Student: Which surface of this YdhG-like domain-containing protein does the 71-residue minibinder cover?

The target is MQKTDRSPDDYISSLDEERKKDMAMLDTLIMKHAPAETERVMWEGVFWGGSEQSIIGYGEMSYQRSDRQTVNWFLLGLASQKNYITVFVNVVEDKKYLTETYKDRLGKAKTGKSSISFKSPDDINMSVLEELIAHVFRLNAEQD

The starting binder is MSLDELIESLENVSDRDPRDYIVLLNILVSMLEQMSDEDFRKLARSELFIRARKEGVFDDLIEEMIEEVLQ

Computed backbone of the complex, before any changes:
């Protein structure tokens, strides 16, 4: 996966009408809480000879792997996938995955350590998702 | 990177750096969502995935994806 020159607006516009609506709303929600200088960029690539993956990345994180290679990644991600819309949340607070702090409040979603997947925004508690997004950017600003 | 290498990386980093773990989980979730249900069922029944589930490698989201595709 790497940053590409494709605009996130073009990606959203390429989606089916229902997904376009939902993705545009979620993109707006994320950017509402993002500081003005937050990067918003497509991350795209192919894994294991499969189909092209496309994720809207918001913000940045960087860390060193155990083999000493530096990884650059996004802080938040948003993707339209085959079965779900997925929000990626790449944040740990006090040795807990931030998504797990919110898991029981998010509604009808599949929640992992770094991702939240749902079929429609109508299936989840959007005010809780907004609270989580705001929490991500608050923690990120405190680490400047 | 092969799927075998990804699963091994998840096993190796779970106790060391949670950021590496969550990035590798991002990649795995994205890849599994691109697979056909037929291919995913075959993978979910493979020795690789049976071992990974036994070792507790997958997070709750991936476990739910596996359960759903297997019914």
């Amino acid at each position: 996966m790497q940053k590409t020159d494709r605009s996130p607006d073009d990606y959203i516009s390429s989606l089916d009408e229902e997904r376009k609506k939902d993705m545009a709303m979620l993109d707006t929600l994320i950017m509402k809480h993002a500081p003005a200088e937050t990067e918003r960029v497509m991350w795209e690539g192919v894994f294991w000879g499969g189909s092209e993956q496309s994720i809207i990345g918001y913000g940045e994180m960087s860390y060193q792997r155990s083999d000493r290679q530096t990884v650059n990644w996004f802080l938040l991600g948003l993707a339209s996938q085959k079965n779900y819309i997925t929000v990626f949340v790449n944040v740990v607070e006090d040795k807990k995955y931030l998504t797990e702090t919110y898991k029981d409040r998010l509604g009808k979603a599949k929640t992992g350590k770094s991702s939240i997947s749902f079929k429609s925004p109508d299936d989840i508690n959007m005010s809780v998702l907004e609270e989580l997004i705001a929490h991500v950017f608050r923690l990120n600003a405190e680490q400047d | 990177m092969s799927l075998d290498e990804l699963i091994e990386s998840l096993e190796n980093v779970s106790d060391r750096d949670p950021r590496d773990y969550i990035v590798l989980l991002n990649i795995l979730v994205s890849m599994l969502e691109q697979m056909s249900d037929e291919d995913f069922r075959k993978l979910a029944r493979s020795e690789l995935f049976i071992r990974a589930r036994k070792e507790g490698v997958f997070d709750d989201l991936i476990e739910e994806m596996i359960e759903e595709v297997l019914q």

Tutor: It covers a set of strands and neighbouring loops. Binder helix 2 lies across target Y63, W73 and F88, while helix 5 meets the stretch around target K110. All structures and binding effects here come from prediction, not laboratory measurement.

Student: What do E33N, L61I and E68R together do to affinity?

Tutor: Predicted affinity falls sharply. In helix 5, E68 forms a salt bridge with target K110 and a hydrogen bond with Y84; arginine loses both and brings like charges together. I61 loses leucine's contacts with target T111 and S115. These losses probably outweigh the new hydrogen bonds from N33, in helix 2.

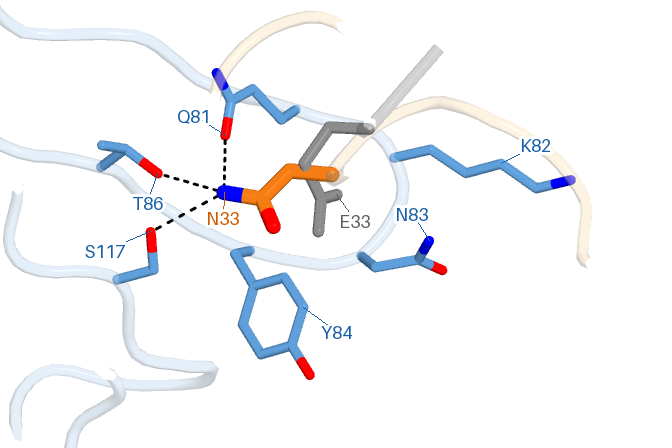
E33N beside target Q81, T86 and S117, with the old side chain gray, the new orange and target residues blue. The close-ups each come from a single predicted structure, whose polar contacts are dashed; some don't hold up in repeat predictions, and the text doesn't count them.

Student: How do S2T and L61E affect the favourability of binding?

Tutor: It drops steeply in the model, and the binder shifts. Near the N-terminus, T2 loses serine's backbone hydrogen bond with target W48. L61 rests against target K110, T111 and S115, whereas glutamate finds no lasting contact, perhaps because that spot suits a hydrophobic group.

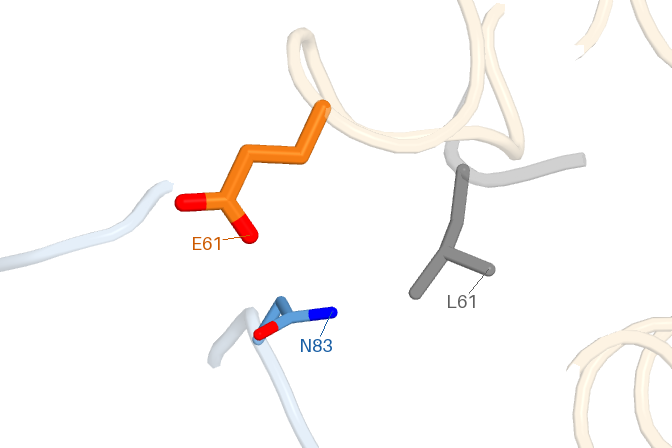
L61E near target N83, with the old binder overlaid on the new pose.

Student: Are R16P, P18A and I22L likely to hurt?

Tutor: Yes, badly, by prediction. In helix 2, A18 loses proline's contact with target V92, and L22 loses the backbone hydrogen bond with S114. R16 only grazes the target, but proline could distort helix 1 and contribute to the shifted pose.

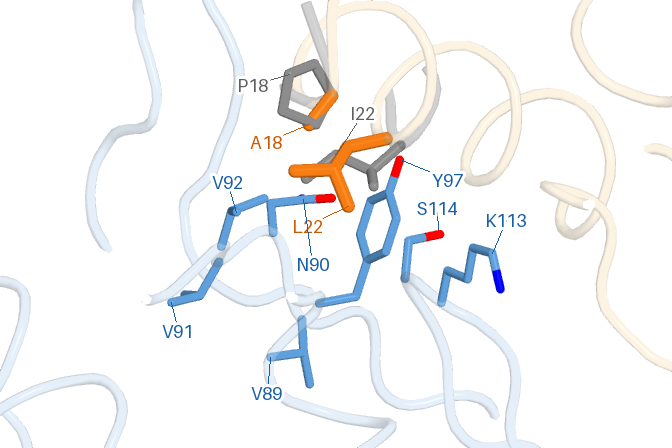
I22L and P18A near target V92, Y97 and S114.

Student: Is binding preserved with R16F, I27R and V29L?

Tutor: No, predicted binding is far weaker, with no reliable placement. I27 sits against target F47, W48 and W73, an aromatic patch where burying a charge may be costly. The substitutions at peripheral R16 and at V29, beside target F88, could also contribute.

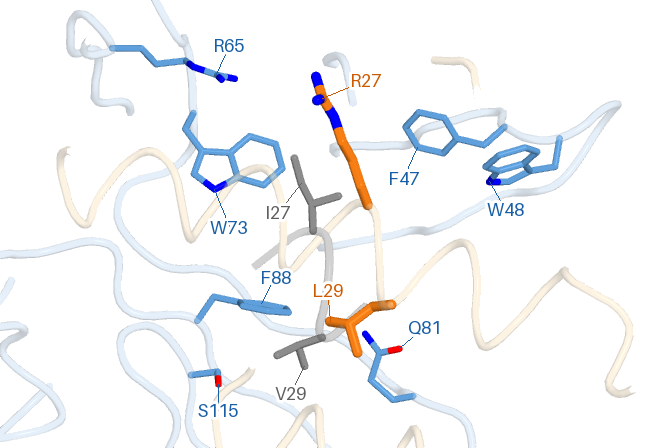
I27R and V29L near target F47, W48, W73 and F88.

Student: How does affinity respond to R19V, V23Y and L25Y in helix 2?

Tutor: Computed affinity decreases greatly. Short V19 scarcely reaches target M61 and Y63, which arginine's long chain covers. Bulky Y23 trades target Y63 for V71. Y25 adds a hydrogen bond to target K113, apparently too little compensation.

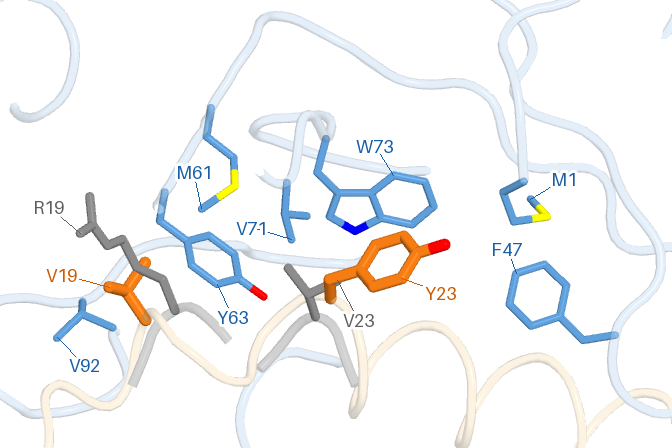
V23Y and R19V near target M61, Y63, V71 and W73.

Student: Does binding become more or less favourable with D17G, I22E and S30K?

Tutor: Much less, the model predicts, and it cannot place the binder confidently. I22 lies against target N90, Y97 and S114, and S30 hydrogen bonds to Q53. New charges may suit neither site, while glycine could loosen the binder's loop.

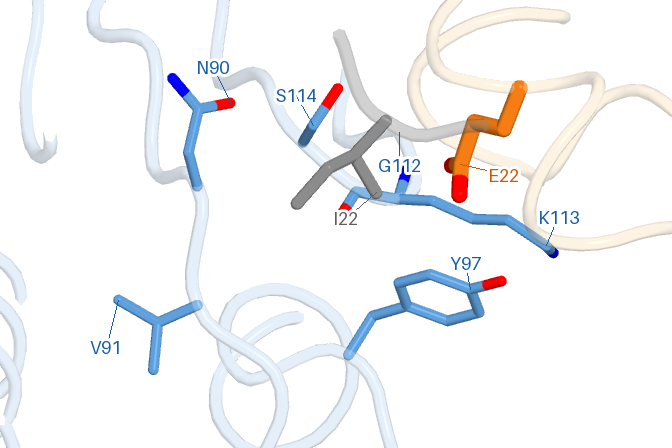
I22E near target N90, Y97 and S114, overlaid on the earlier pose.

Student: Would I22S with L61E harm the interaction?

Tutor: Yes, severely, in the prediction. Both remove hydrophobic side chains from the interface, one beside target Y97, the other beside T111. With the pose uncertain, their effects cannot be separated.

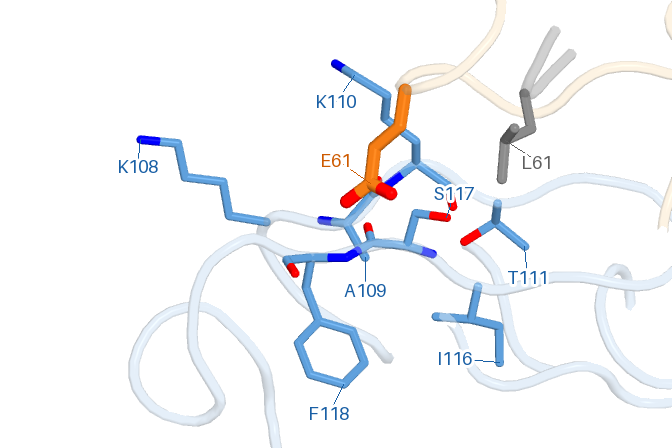
L61E near target K110, T111 and I116, overlaid on the earlier pose.

Student: Does binding survive L24V, N26H and L61V?

Tutor: It is predicted to weaken greatly. Position 24 stays off the interface. H26 keeps asparagine's hydrogen bonds to target W73 and S114, loses the one to N90 and gains one to the V89 backbone. V61 loses target T111 and S115, as isoleucine does, hinting that beta-branched side chains fit poorly.

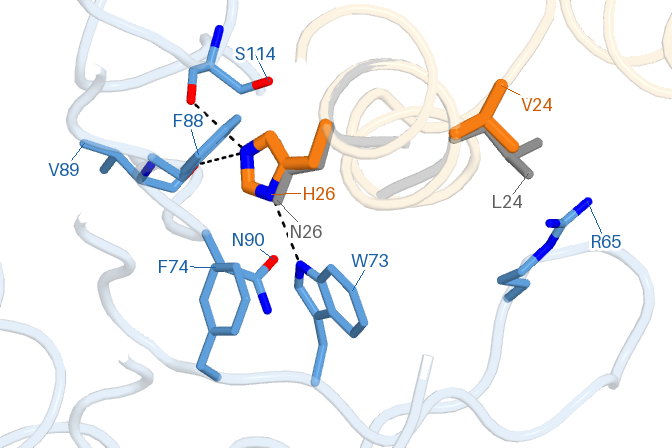
N26H and L24V, with target W73, F88, N90 and S114.

Student: What is the effect of D20S, D60H and L61D?

Tutor: A large loss of predicted affinity. S20 gives up a hydrogen bond to target Y63, and H60 the salt bridge to K103. D61 pairs with target K113 but abandons leucine's contacts, so a new salt bridge seems a poor exchange.

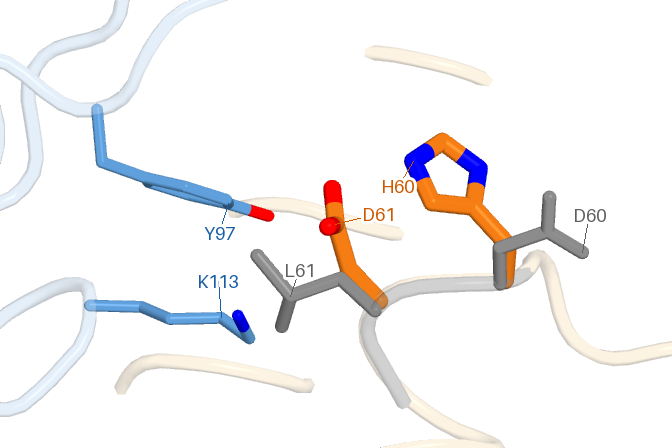
L61D and D60H near target Y97 and K113, with the old binder overlaid on the new pose.

Student: Which way do E33H and L61E move binding?

Tutor: Far downward in the model, with a displaced pose. H33 touches target Y84 but loses Q81 and the backbone hydrogen bond to N83. E61 retains only target K110. The starting design is still the running best.

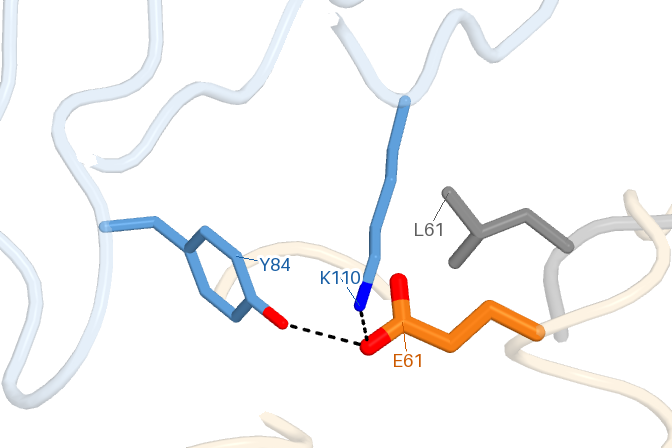
L61E near target Y84 and K110, with the old binder overlaid on the new pose.

Student: Do I22S and N26Q damage the interaction?

Tutor: No, they are predicted to help, and this mutant becomes the running best. Q26 keeps asparagine's hydrogen bonds to target W73, N90 and S114, and its longer side chain also reaches the V89 backbone. S22 sheds isoleucine's packing but keeps the backbone hydrogen bond to target S114. Glutamine plausibly drives the gain, though neither substitution appears alone.

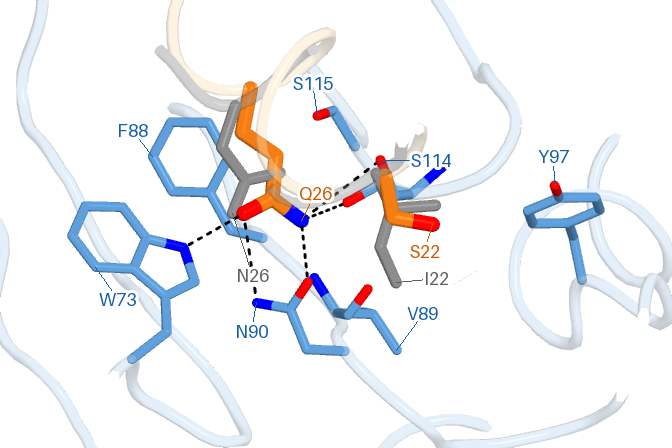
N26Q and I22S near target W73, V89, N90 and S114.

Student: Is binding maintained when S36Y and E68W are added?

Tutor: No, predicted binding falls far below the running best, without a dependable pose. Loop residue S36 only brushes target K82. Tryptophan cannot reproduce E68's salt bridge to target K110, a plausible cause.

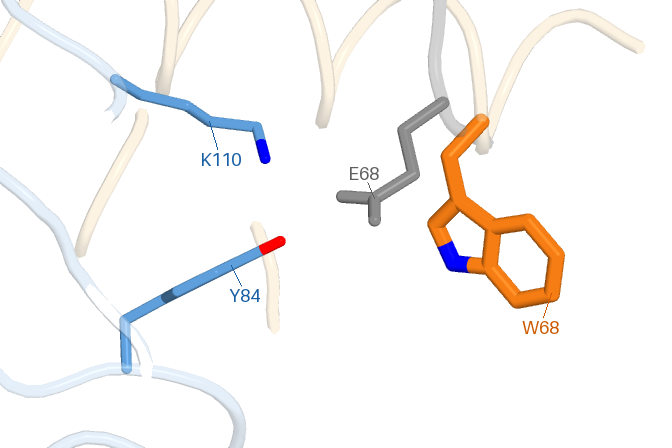
E68W near target Y84 and K110, overlaid on the earlier pose.

Student: How is affinity with S30A, Q34E and L61E?

Tutor: Much lower, as computed, and the placement is uncertain. In the running best, S30 hydrogen bonds to target Q81, and Q34 to S51 and Q53. Both may be disturbed, and L61, now also touching target I116, again gives way to a charge.

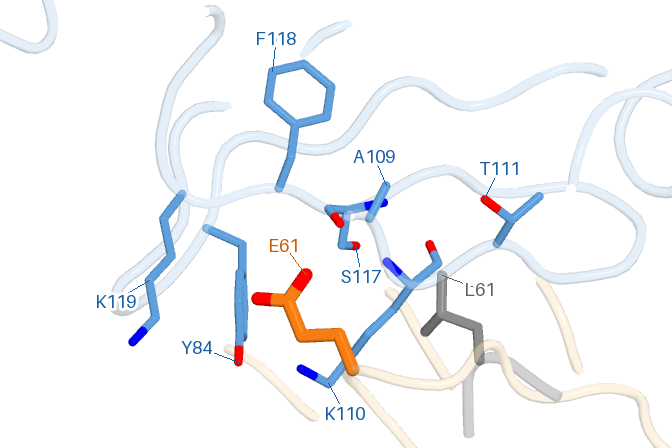
L61E near target K110, T111 and S117, overlaid on the earlier pose.

Student: How favourable is binding with L25S, Q26M and S36D?

Tutor: Far less so in the prediction. Positions 25 and 36 make little contact before or after. M26 fills the site between target W73, F88 and N90 but loses all of glutamine's hydrogen bonds, suggesting that filling it is not enough.

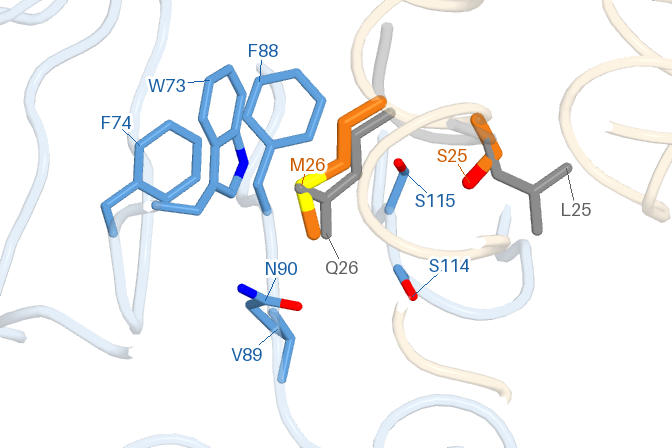
Q26M and L25S near target W73, F88, N90 and S114.

Student: Are D17P, L61M and E64N detrimental?

Tutor: Yes, strongly, the model says, and it settles on no trustworthy pose. Neutral N64 cannot keep glutamate's salt bridge to target K103. Methionine is hydrophobic but shaped differently from L61, and proline may constrain the loop at 17. Any could be responsible.

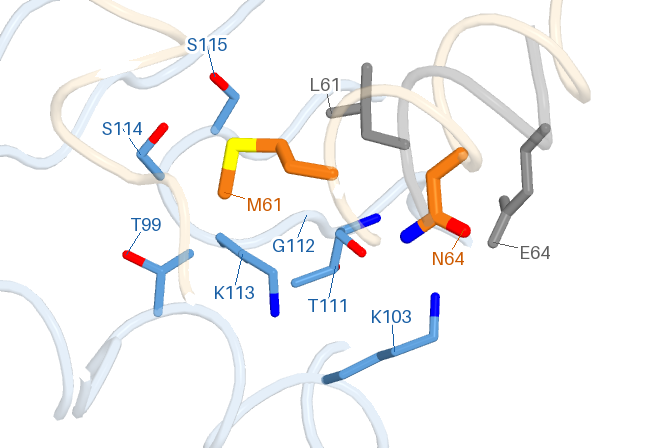
L61M and E64N near target K103, T111 and S115, overlaid on the earlier pose.

Student: Does binding hold up with D20E, S30A and E33H?

Tutor: It is predicted to improve, so all three are kept. H33 stays against target Q81 and Y84 and hydrogen bonds to S117 instead of the K82 and N83 backbone. A30 loses the hydrogen bond to target Q81 but makes one through its backbone with Q53. E20 still touches target Y63 and R65, without aspartate's hydrogen bond and salt bridge. These exchanges do not clearly explain the gain. S30A and E33H, like I22S, also occur in poor mutants containing L61E, which points to that substitution as the likely liability.

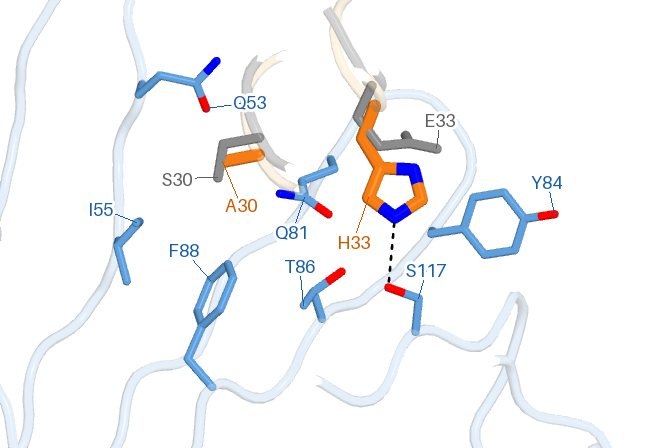
E33H and S30A near target Q53, Q81, Y84 and S117.

Student: Which design is best overall?

Tutor: That last mutant, carrying D20E, I22S, N26Q, S30A and E33H. It is predicted to bind far better than the start, with a confidently modelled interface.

Its sequence is MSLDELIESLENVSDRDPREYSVLLQILVAMLHQMSDEDFRKLARSELFIRARKEGVFDDLIEEMIEEVLQ

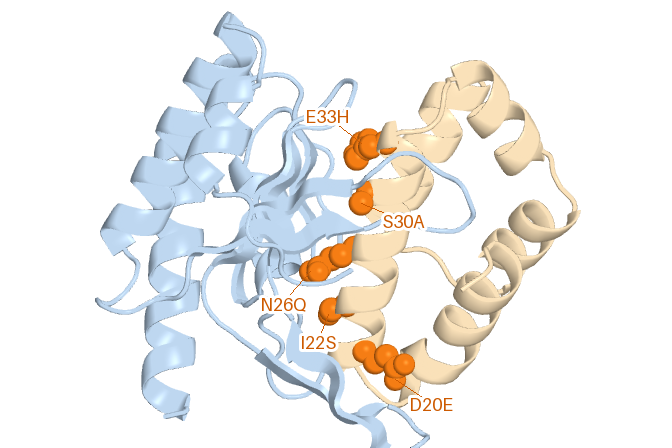
The final complex, with the target pale blue, the binder pale orange and side chains that differ from the start as orange spheres.

Student: What does this target want from a binder?

Tutor: The predictions favor a polar side chain at binder position 26, with glutamine hydrogen bonding to target W73, N90 and the nearby backbone. Around it, they favor P18 against target V92 and Y97, long R19 and compact V23 against M61 and Y63, and hydrophobic I27 and M31 against the F47 and W48 patch. Small residues suit 22 and 30, and histidine suits 33, at least in these combinations.

In helix 5, they favor leucine at 61 and acids at 60, 64 and 68, facing target K103 and K110. Every mutant that replaces L61 fares far worse, though always alongside other substitutions. With the same caution, the predictions argue against a charge at 27 or 61, methionine or histidine at 26, and losing the acids that meet those lysines.